# A minibinder's strands against tetraacyldisaccharide 4'-kinase

A lone tryptophan, carried on a helix beside loops rich in leucine, valine and proline, is the landmark of this site. The target is an Actinomycetes sequence annotated as tetraacyldisaccharide 4'-kinase, possibly a single domain of it, and the binder has 92 residues. All structures and binding outcomes here are computed, and none has been measured.

Target: MSETAPAGIEFWLRRALRCPVTGGELVDGIGPDGAQRLESPSAGLAYPVREGVPVLLAHEATRL

Starting binder: SDDEEGGLLLQAKEIDDKYEVAAIFIPENEDELDEIMTFAGEIPKEKIDAVLEEVKDEEIEEIFKKDKTRLMRVIKKLGKKVMKALRKAAAS

Modelled complex:
Amino acid sequence: MSETAPAGIEFWLRRALRCPVTGGELVDGIGPDGAQRLESPSAGLAYPVREGVPVLLAHEATRL
Amino acid sequence: SDDEEGGLLLQAKEIDDKYEVAAIFIPENEDELDEIMTFAGEIPKEKIDAVLEEVKDEEIEEIFKKDKTRLMRVIKKLGKKVMKALRKAAAS
């Protein structure tokens, strides 16, 4: 979440973000199309990041 | 601790007659990470009015009326209120 996100809030928020489904930690990743995403190993889901903002909706997620 | 703030990420997408909602409240104080709250669920549109009436916050209201995503700085009391209202609305 480095290119389009607000800098100051993003650092502390990123470390504390959790998967809304499981409460588990989120891991930075790159999808097959090269796009940034947040992965939830505990849920088996990868959430897209759009315009520097994570989209944590299960309907928008893909399976790991 | 009474004046502590945190981040509330609240997202909603309208799908048919419901909103799919994802929300996370994160205390700013790292010593309080056990107070992180999460919500994922679908809420019928008619139940959203009850959520908004309970919370009474203009920025949160606009997520469901205009904007679909907000990352907000809120006090812990408001963050907890939002999360509880969402859970209550989804449980019906």
């Amino acid at each position: 979440m480095s290119e389009t996100a607000p800098a100051g809030i993003e650092f502390w928020l990123r470390r504390a973000l959790r998967c809304p489904v499981t409460g588990g930690e989120l891991v930075d990743g790159i999808g097959p199309d090269g796009a940034q995403r947040l992965e939830s190993p505990s849920a088996g889901l990868a959430y897209p990041v759009r315009e520097g903002v994570p989209v944590l909706l299960a309907h928008e997620a893909t399976r790991l | 601790s009474d004046d502590e703030e945190g981040g509330l990420l609240l997202q909603a997408k309208e799908i048919d007659d419901k909103y799919e909602v994802a929300a996370i409240f994160i205390p700013e104080n790292e010593d309080e990470l056990d107070e992180i709250m999460t919500f994922a669920g679908e809420i019928p549109k008619e139940k959203i009015d009850a959520v908004l009436e309970e919370v009474k916050d203009e920025e949160i209201e606009e997520i469901f009326k205009k904007d679909k995503t907000r990352l907000m700085r809120v006090i812990k009391k408001l963050g907890k209120k939002v999360m509880k209202a969402l859970r209550k609305a989804a449980a019906s």

At the start, binder strand 1 runs along the target's Pro54 to Glu60. Strand 2 reaches from the target's His59 to that tryptophan, Trp12, and strand 3 covers the target's Pro20 and Val21. Each design is built from the best so far, which we call the reference, and is compared with it.

## Strands 2 and 3

The first design pairs V21L with F39E. The binder's Val21 only grazes target Leu57, as its Phe39 does target Pro20. As far as predicted binding goes, the pair is strongly detrimental. The variant cannot be placed reliably on the target. Both side chains may support the binder's own fold, but we cannot separate their effects, and the start remains the reference.

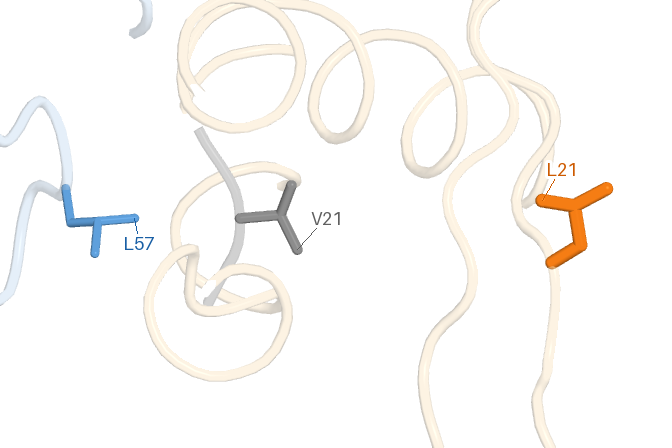
V21L laid onto the earlier design's pose, with the old side chain gray, the new one orange and target Leu57 blue. These views use one predicted model apiece and draw its polar contacts as dashes; the text follows the consensus of the predictions, so the two can differ.

I24N replaces a binder isoleucine that rests against target Leu56. Predicted affinity rises, and this design becomes the reference. The asparagine lies against target Leu17 and hydrogen-bonds to the backbone of target Arg18, while binder Thr38 also picks up that arginine. The amide probably helps by satisfying a backbone group that a hydrocarbon cannot.

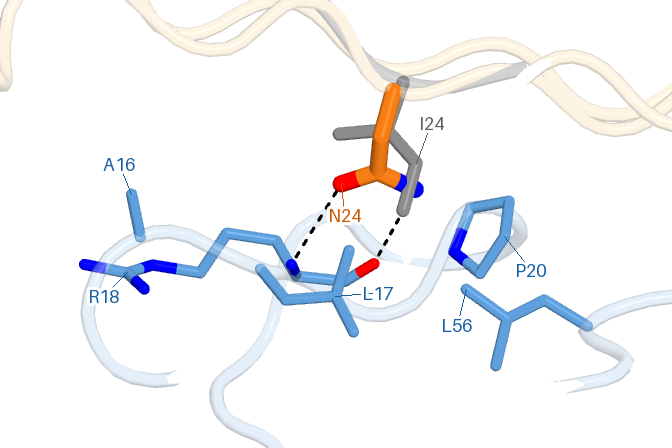
I24N among target Ala16, Leu17, Arg18, Pro20 and Leu56.

I36E and A40L come together. Binder Ile36 leans on target Ala16 and Arg18, and binder Ala40 covers target Pro20 and Val21, with a main-chain hydrogen bond to the proline. With both in place, predicted binding falls sharply. The glutamate finds no steady partner. The leucine keeps the packing but not the hydrogen bond, and binder Ala22 and Asn24 lose contacts. Lost hydrophobic packing, added bulk or both could be lifting the sheet away.

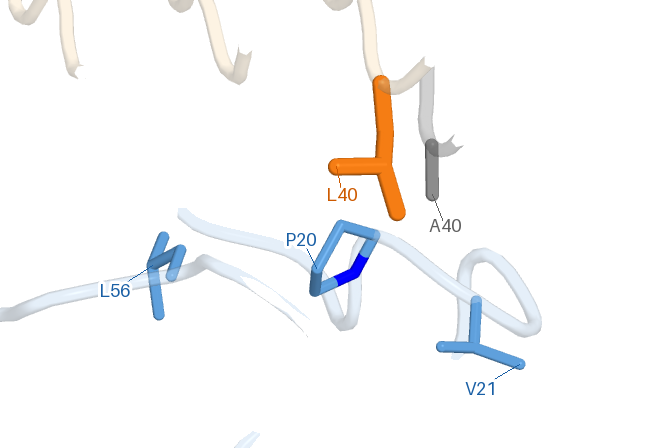
A40L beside target Pro20, Val21 and Leu56.

## The ends of strand 1

G7F and T69S alter binder residues that make only glancing contact, Gly7 with target Trp12 and Thr69 with target Val53 and Pro54. For modelled binding the pair is beneficial, and both swaps join Asn24 in the reference. The phenylalanine settles on target Trp12 and Leu13, while the serine stays marginal. Some contacts go, including binder Glu30's salt bridge to target Arg15. Covering the helix with an aromatic ring is a plausible source of the gain, though neither swap is tested alone.

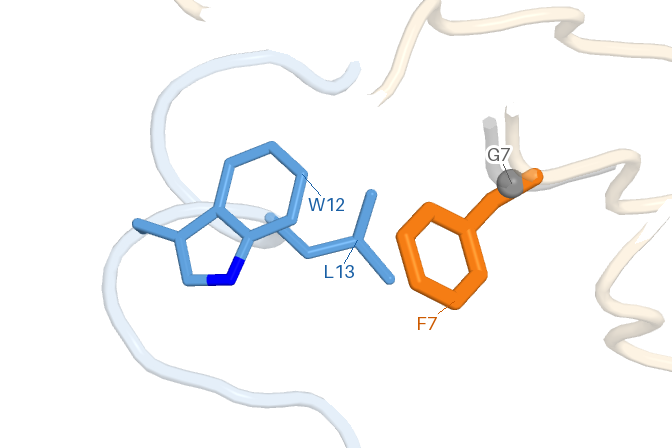
G7F beside target Trp12 and Leu13.

K13E reverses the charge of a binder lysine that now rests on target His59. Computed affinity holds steady, so the reference stands. The glutamate hydrogen-bonds to that histidine but sits close to target Glu60, and the repulsion may offset the bond.

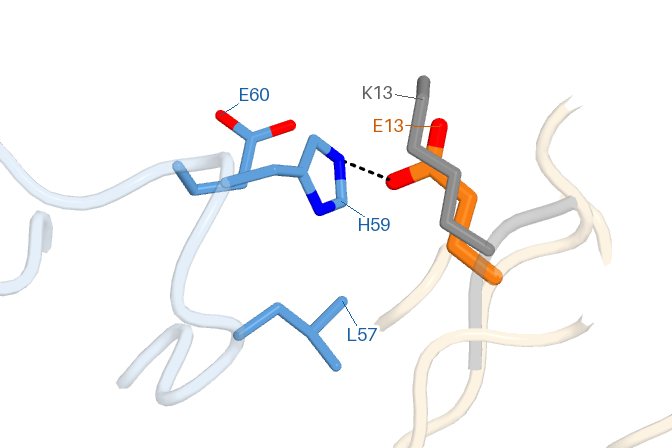
K13E with target Leu57, His59 and Glu60.

K13Q puts an uncharged amide in place of the same lysine beside target His59. With it, predicted binding stays level. Glutamine makes the histidine hydrogen bond without the repulsion, which suggests that the bond itself is worth little.

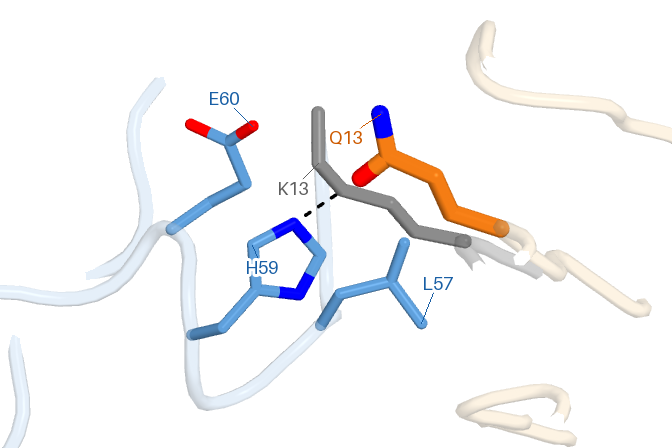
K13Q with target Leu57, His59 and Glu60.

## Around the target's His59 and Pro20

E20V is combined with T38Y. Binder Glu20 lies against target Leu57 and His59 and hydrogen-bonds to the backbone at Ala58 and His59, while binder Thr38 contacts target Arg18 and Pro20. The combination is predicted to be very harmful to binding. Valine retains only the histidine contact, and tyrosine spreads over target Pro20 to Gly23. A carboxylate suits the exposed backbone amides at the start of a helix, so its loss is a likely cost, although the bulky ring may contribute.

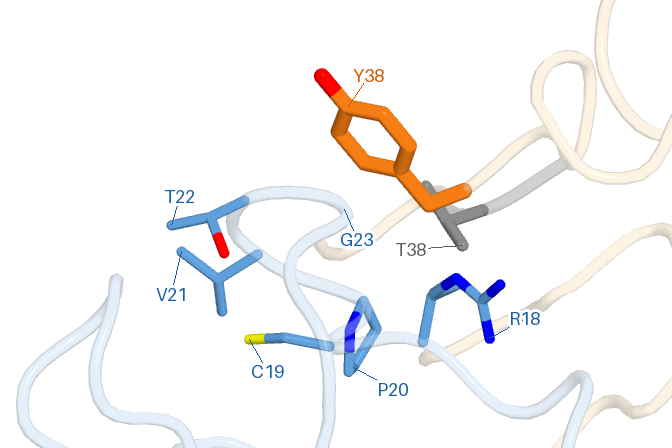
T38Y with target Arg18, Cys19, Pro20, Val21, Thr22 and Gly23.

A23K modifies a binder alanine that just brushes target Pro20. Expected affinity falls steeply, and no trustworthy complex emerges. There are no contacts to interpret, but a long, charged side chain may not fit this spot in the fold.

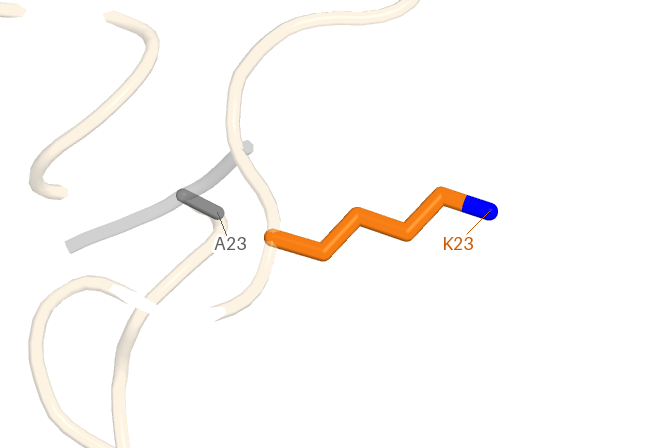
A23K, with no target residue near enough to draw.

K13L returns to the binder lysine on target His59. With leucine there, modelled binding stays level. It only skims target Leu57 and Glu60, again suggesting that this position contributes little.

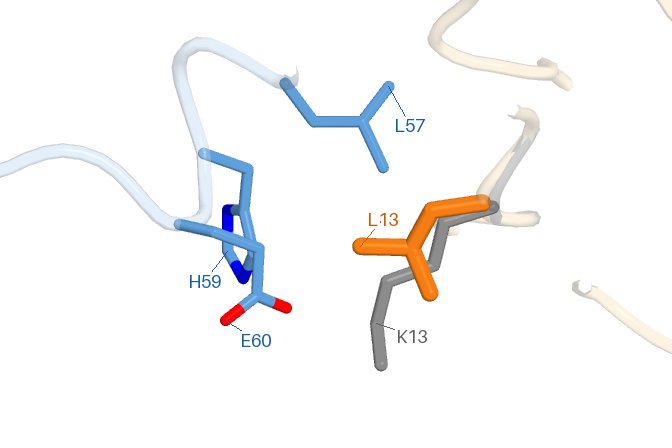
K13L with target Leu57, His59 and Glu60.

F39L changes the binder phenylalanine at the fringe of target Pro20, this time alone. For predicted binding it is severely detrimental, and the binder's placement becomes uncertain. So faint a target contact does not explain the loss, which may arise within the binder.

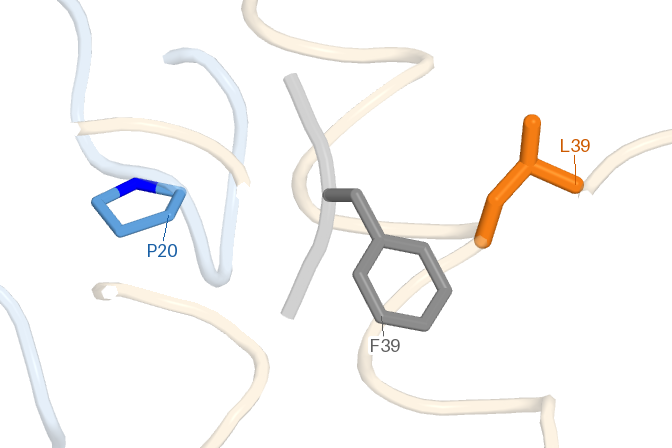
F39L laid onto the earlier design's pose, near target Pro20.

F39V swaps that same phenylalanine near target Pro20 for a smaller residue. Computed affinity holds steady. Valine also scarcely reaches the proline, so the ring appears dispensable. Its branched shape favors strands, which might explain why it fares better than leucine.

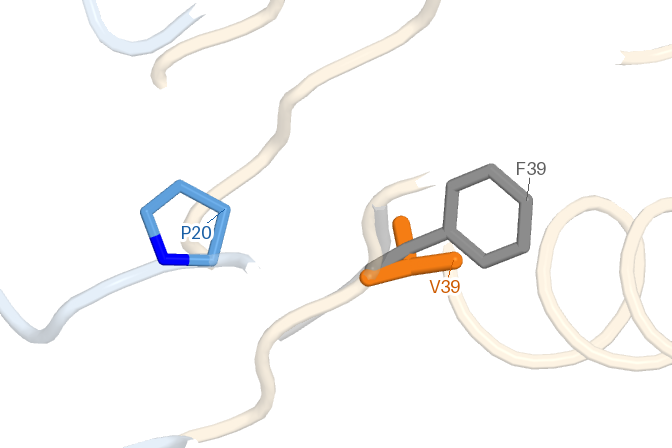
F39V near target Pro20.

I15N removes a binder isoleucine that sits against target His59. With asparagine in place, predicted binding is essentially unchanged. The new side chain makes no lasting target contact, so the original packing was probably peripheral.

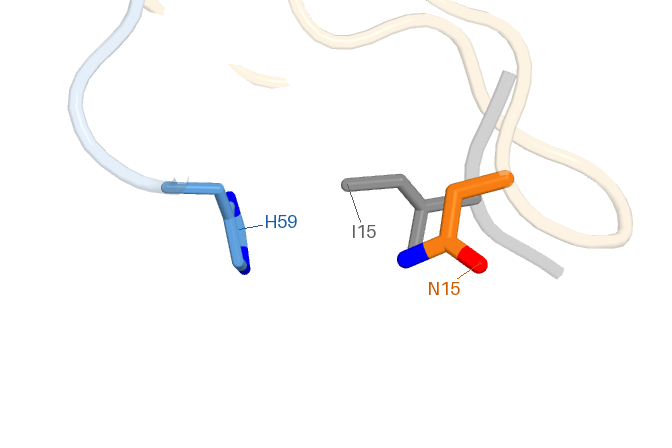
I15N near target His59.

## The hydrophobic patch and its rim

A22S adds a hydroxyl to a binder alanine nestled among target Pro20, Leu56 and Leu57. As far as modelled binding goes, it is neutral. Serine keeps those neighbors and hydrogen-bonds to the Leu56 backbone, perhaps just repaying the cost of taking the hydroxyl out of water.

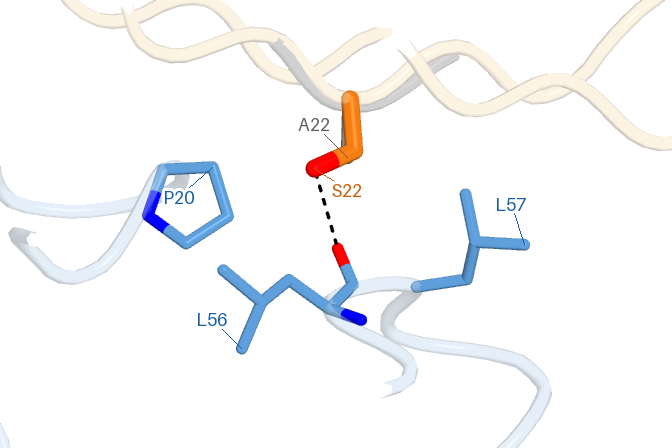
A22S among target Pro20, Leu56 and Leu57.

L9I reshapes a binder leucine in light contact with target Leu17 and Leu56. Predicted affinity hardly moves. The isoleucine leans on target Leu13 instead, apparently an even trade within one hydrophobic patch.

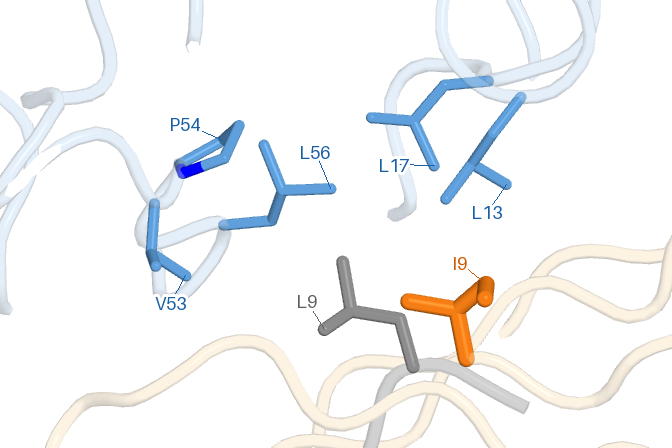
L9I with target Leu13, Leu17, Val53, Pro54 and Leu56.

F7Y alters the binder ring covering target Trp12 and Leu13. With tyrosine there, computed binding stays level. It covers the same residues, and the hydroxyl seems to add nothing.

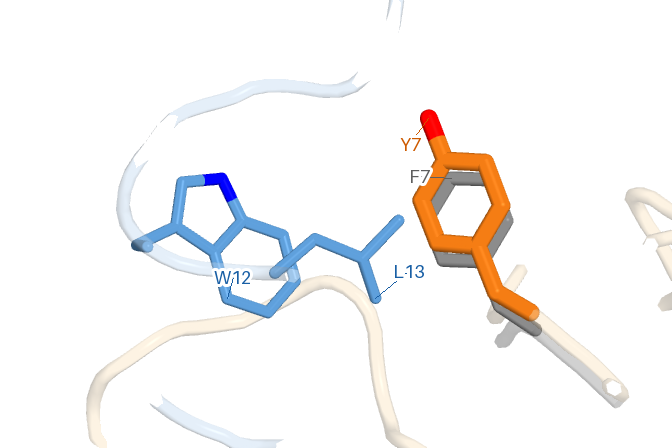
F7Y beside target Trp12 and Leu13.

K13H and A40L replace the binder lysine on target His59 and the alanine on target Pro20 and Val21. Together they are highly detrimental to predicted binding, leaving no dependable model of the complex. Suspicion falls on binder Leu40, since both designs containing it fare badly and other swaps of the lysine are tolerated, but it is not tested alone.

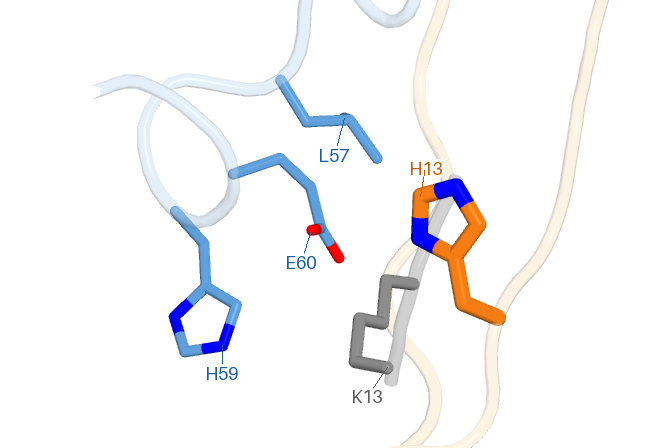
K13H laid onto the earlier design's pose, with target Leu57, His59 and Glu60.

## The binder loop beside the tryptophan

E28Y changes a binder glutamate that scarcely reaches target Trp12. Expected affinity holds steady. The tyrosine meets the tryptophan, but binder Ile26 loses target Leu13, possibly cancelling the gain.

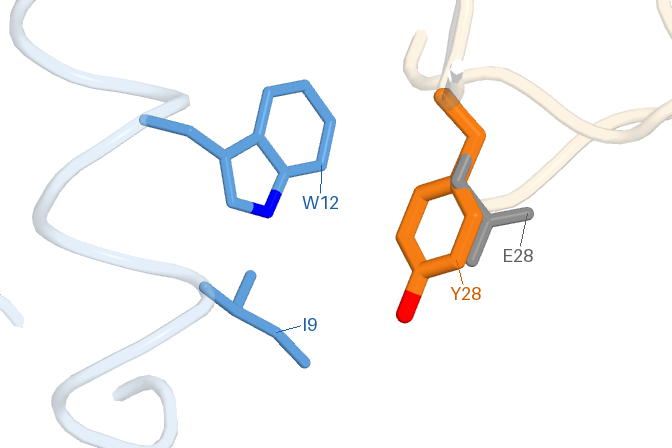
E28Y with target Ile9 and Trp12.

E30M replaces another binder glutamate at the edge of target Trp12. With methionine in place, predicted binding stays level. It too lies against the indole, suggesting that extra coverage from this loop buys little.

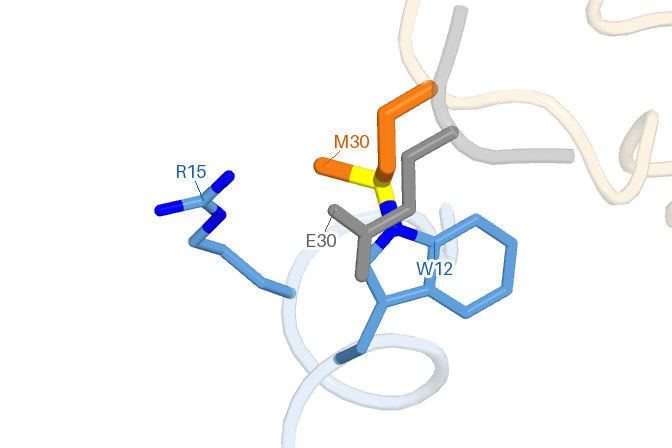
E30M with target Trp12 and Arg15.

## The middle of strand 1

Q11N shortens a binder glutamine that hydrogen-bonds to the target backbone at Pro54 and Leu56 and touches Leu57. For predicted binding the swap is beneficial, and it enters the reference. Asparagine preserves those interactions and adds target Val55, while binder Leu9 closes onto target Leu17, Pro54 and Leu56. The shorter amide probably draws the strand nearer, outweighing losses that include binder Ala40's main-chain hydrogen bond.

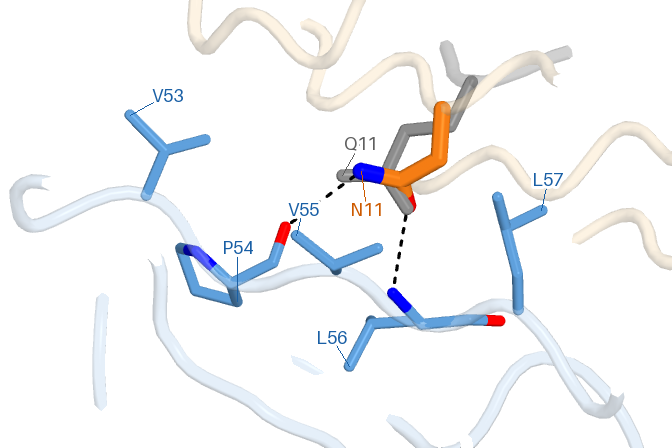
Q11N along target Val53, Pro54, Val55, Leu56 and Leu57.

## The whole interface

The best design carries G7F, Q11N, I24N and T69S. It is predicted to bind far better than the start, with a confidently modelled interface.

Final binder: SDDEEGFLLLNAKEIDDKYEVAANFIPENEDELDEIMTFAGEIPKEKIDAVLEEVKDEEIEEIFKKDKSRLMRVIKKLGKKVMKALRKAAAS

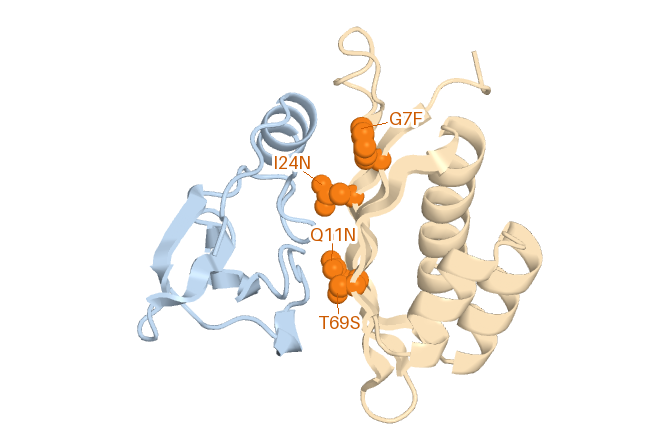
The final complex, with the target pale blue, the binder pale orange and side chains that differ from the start as orange spheres.

The predictions favor short polar side chains that reach the target's backbone amid hydrophobic packing. The clearest cases are binder Asn11, bonded to target Pro54 and Leu56, and binder Asn24, bonded to target Arg18. Binder Glu20 plays a similar part at target Ala58 and His59, though its contribution is not isolated.

Around those bonds, the favored designs put phenylalanine or tyrosine at binder position 7, over target Trp12 and Leu13, and keep aliphatic residues at binder positions 9, 26, 36 and 71. Small residues at binder positions 22, 38 and 40 surround target Pro20. Binder positions 13, 15, 28 and 30 accept the single swaps tried, without gain.

The predictions disfavor lysine at binder position 23 and leucine at 39, although valine at 39 is tolerated, so a residue with little target contact is not necessarily free to change. On the less certain evidence of paired swaps, they also argue against enlarging binder residues 21, 38 or 40, putting glutamate at 36 or 39, or giving up Glu20.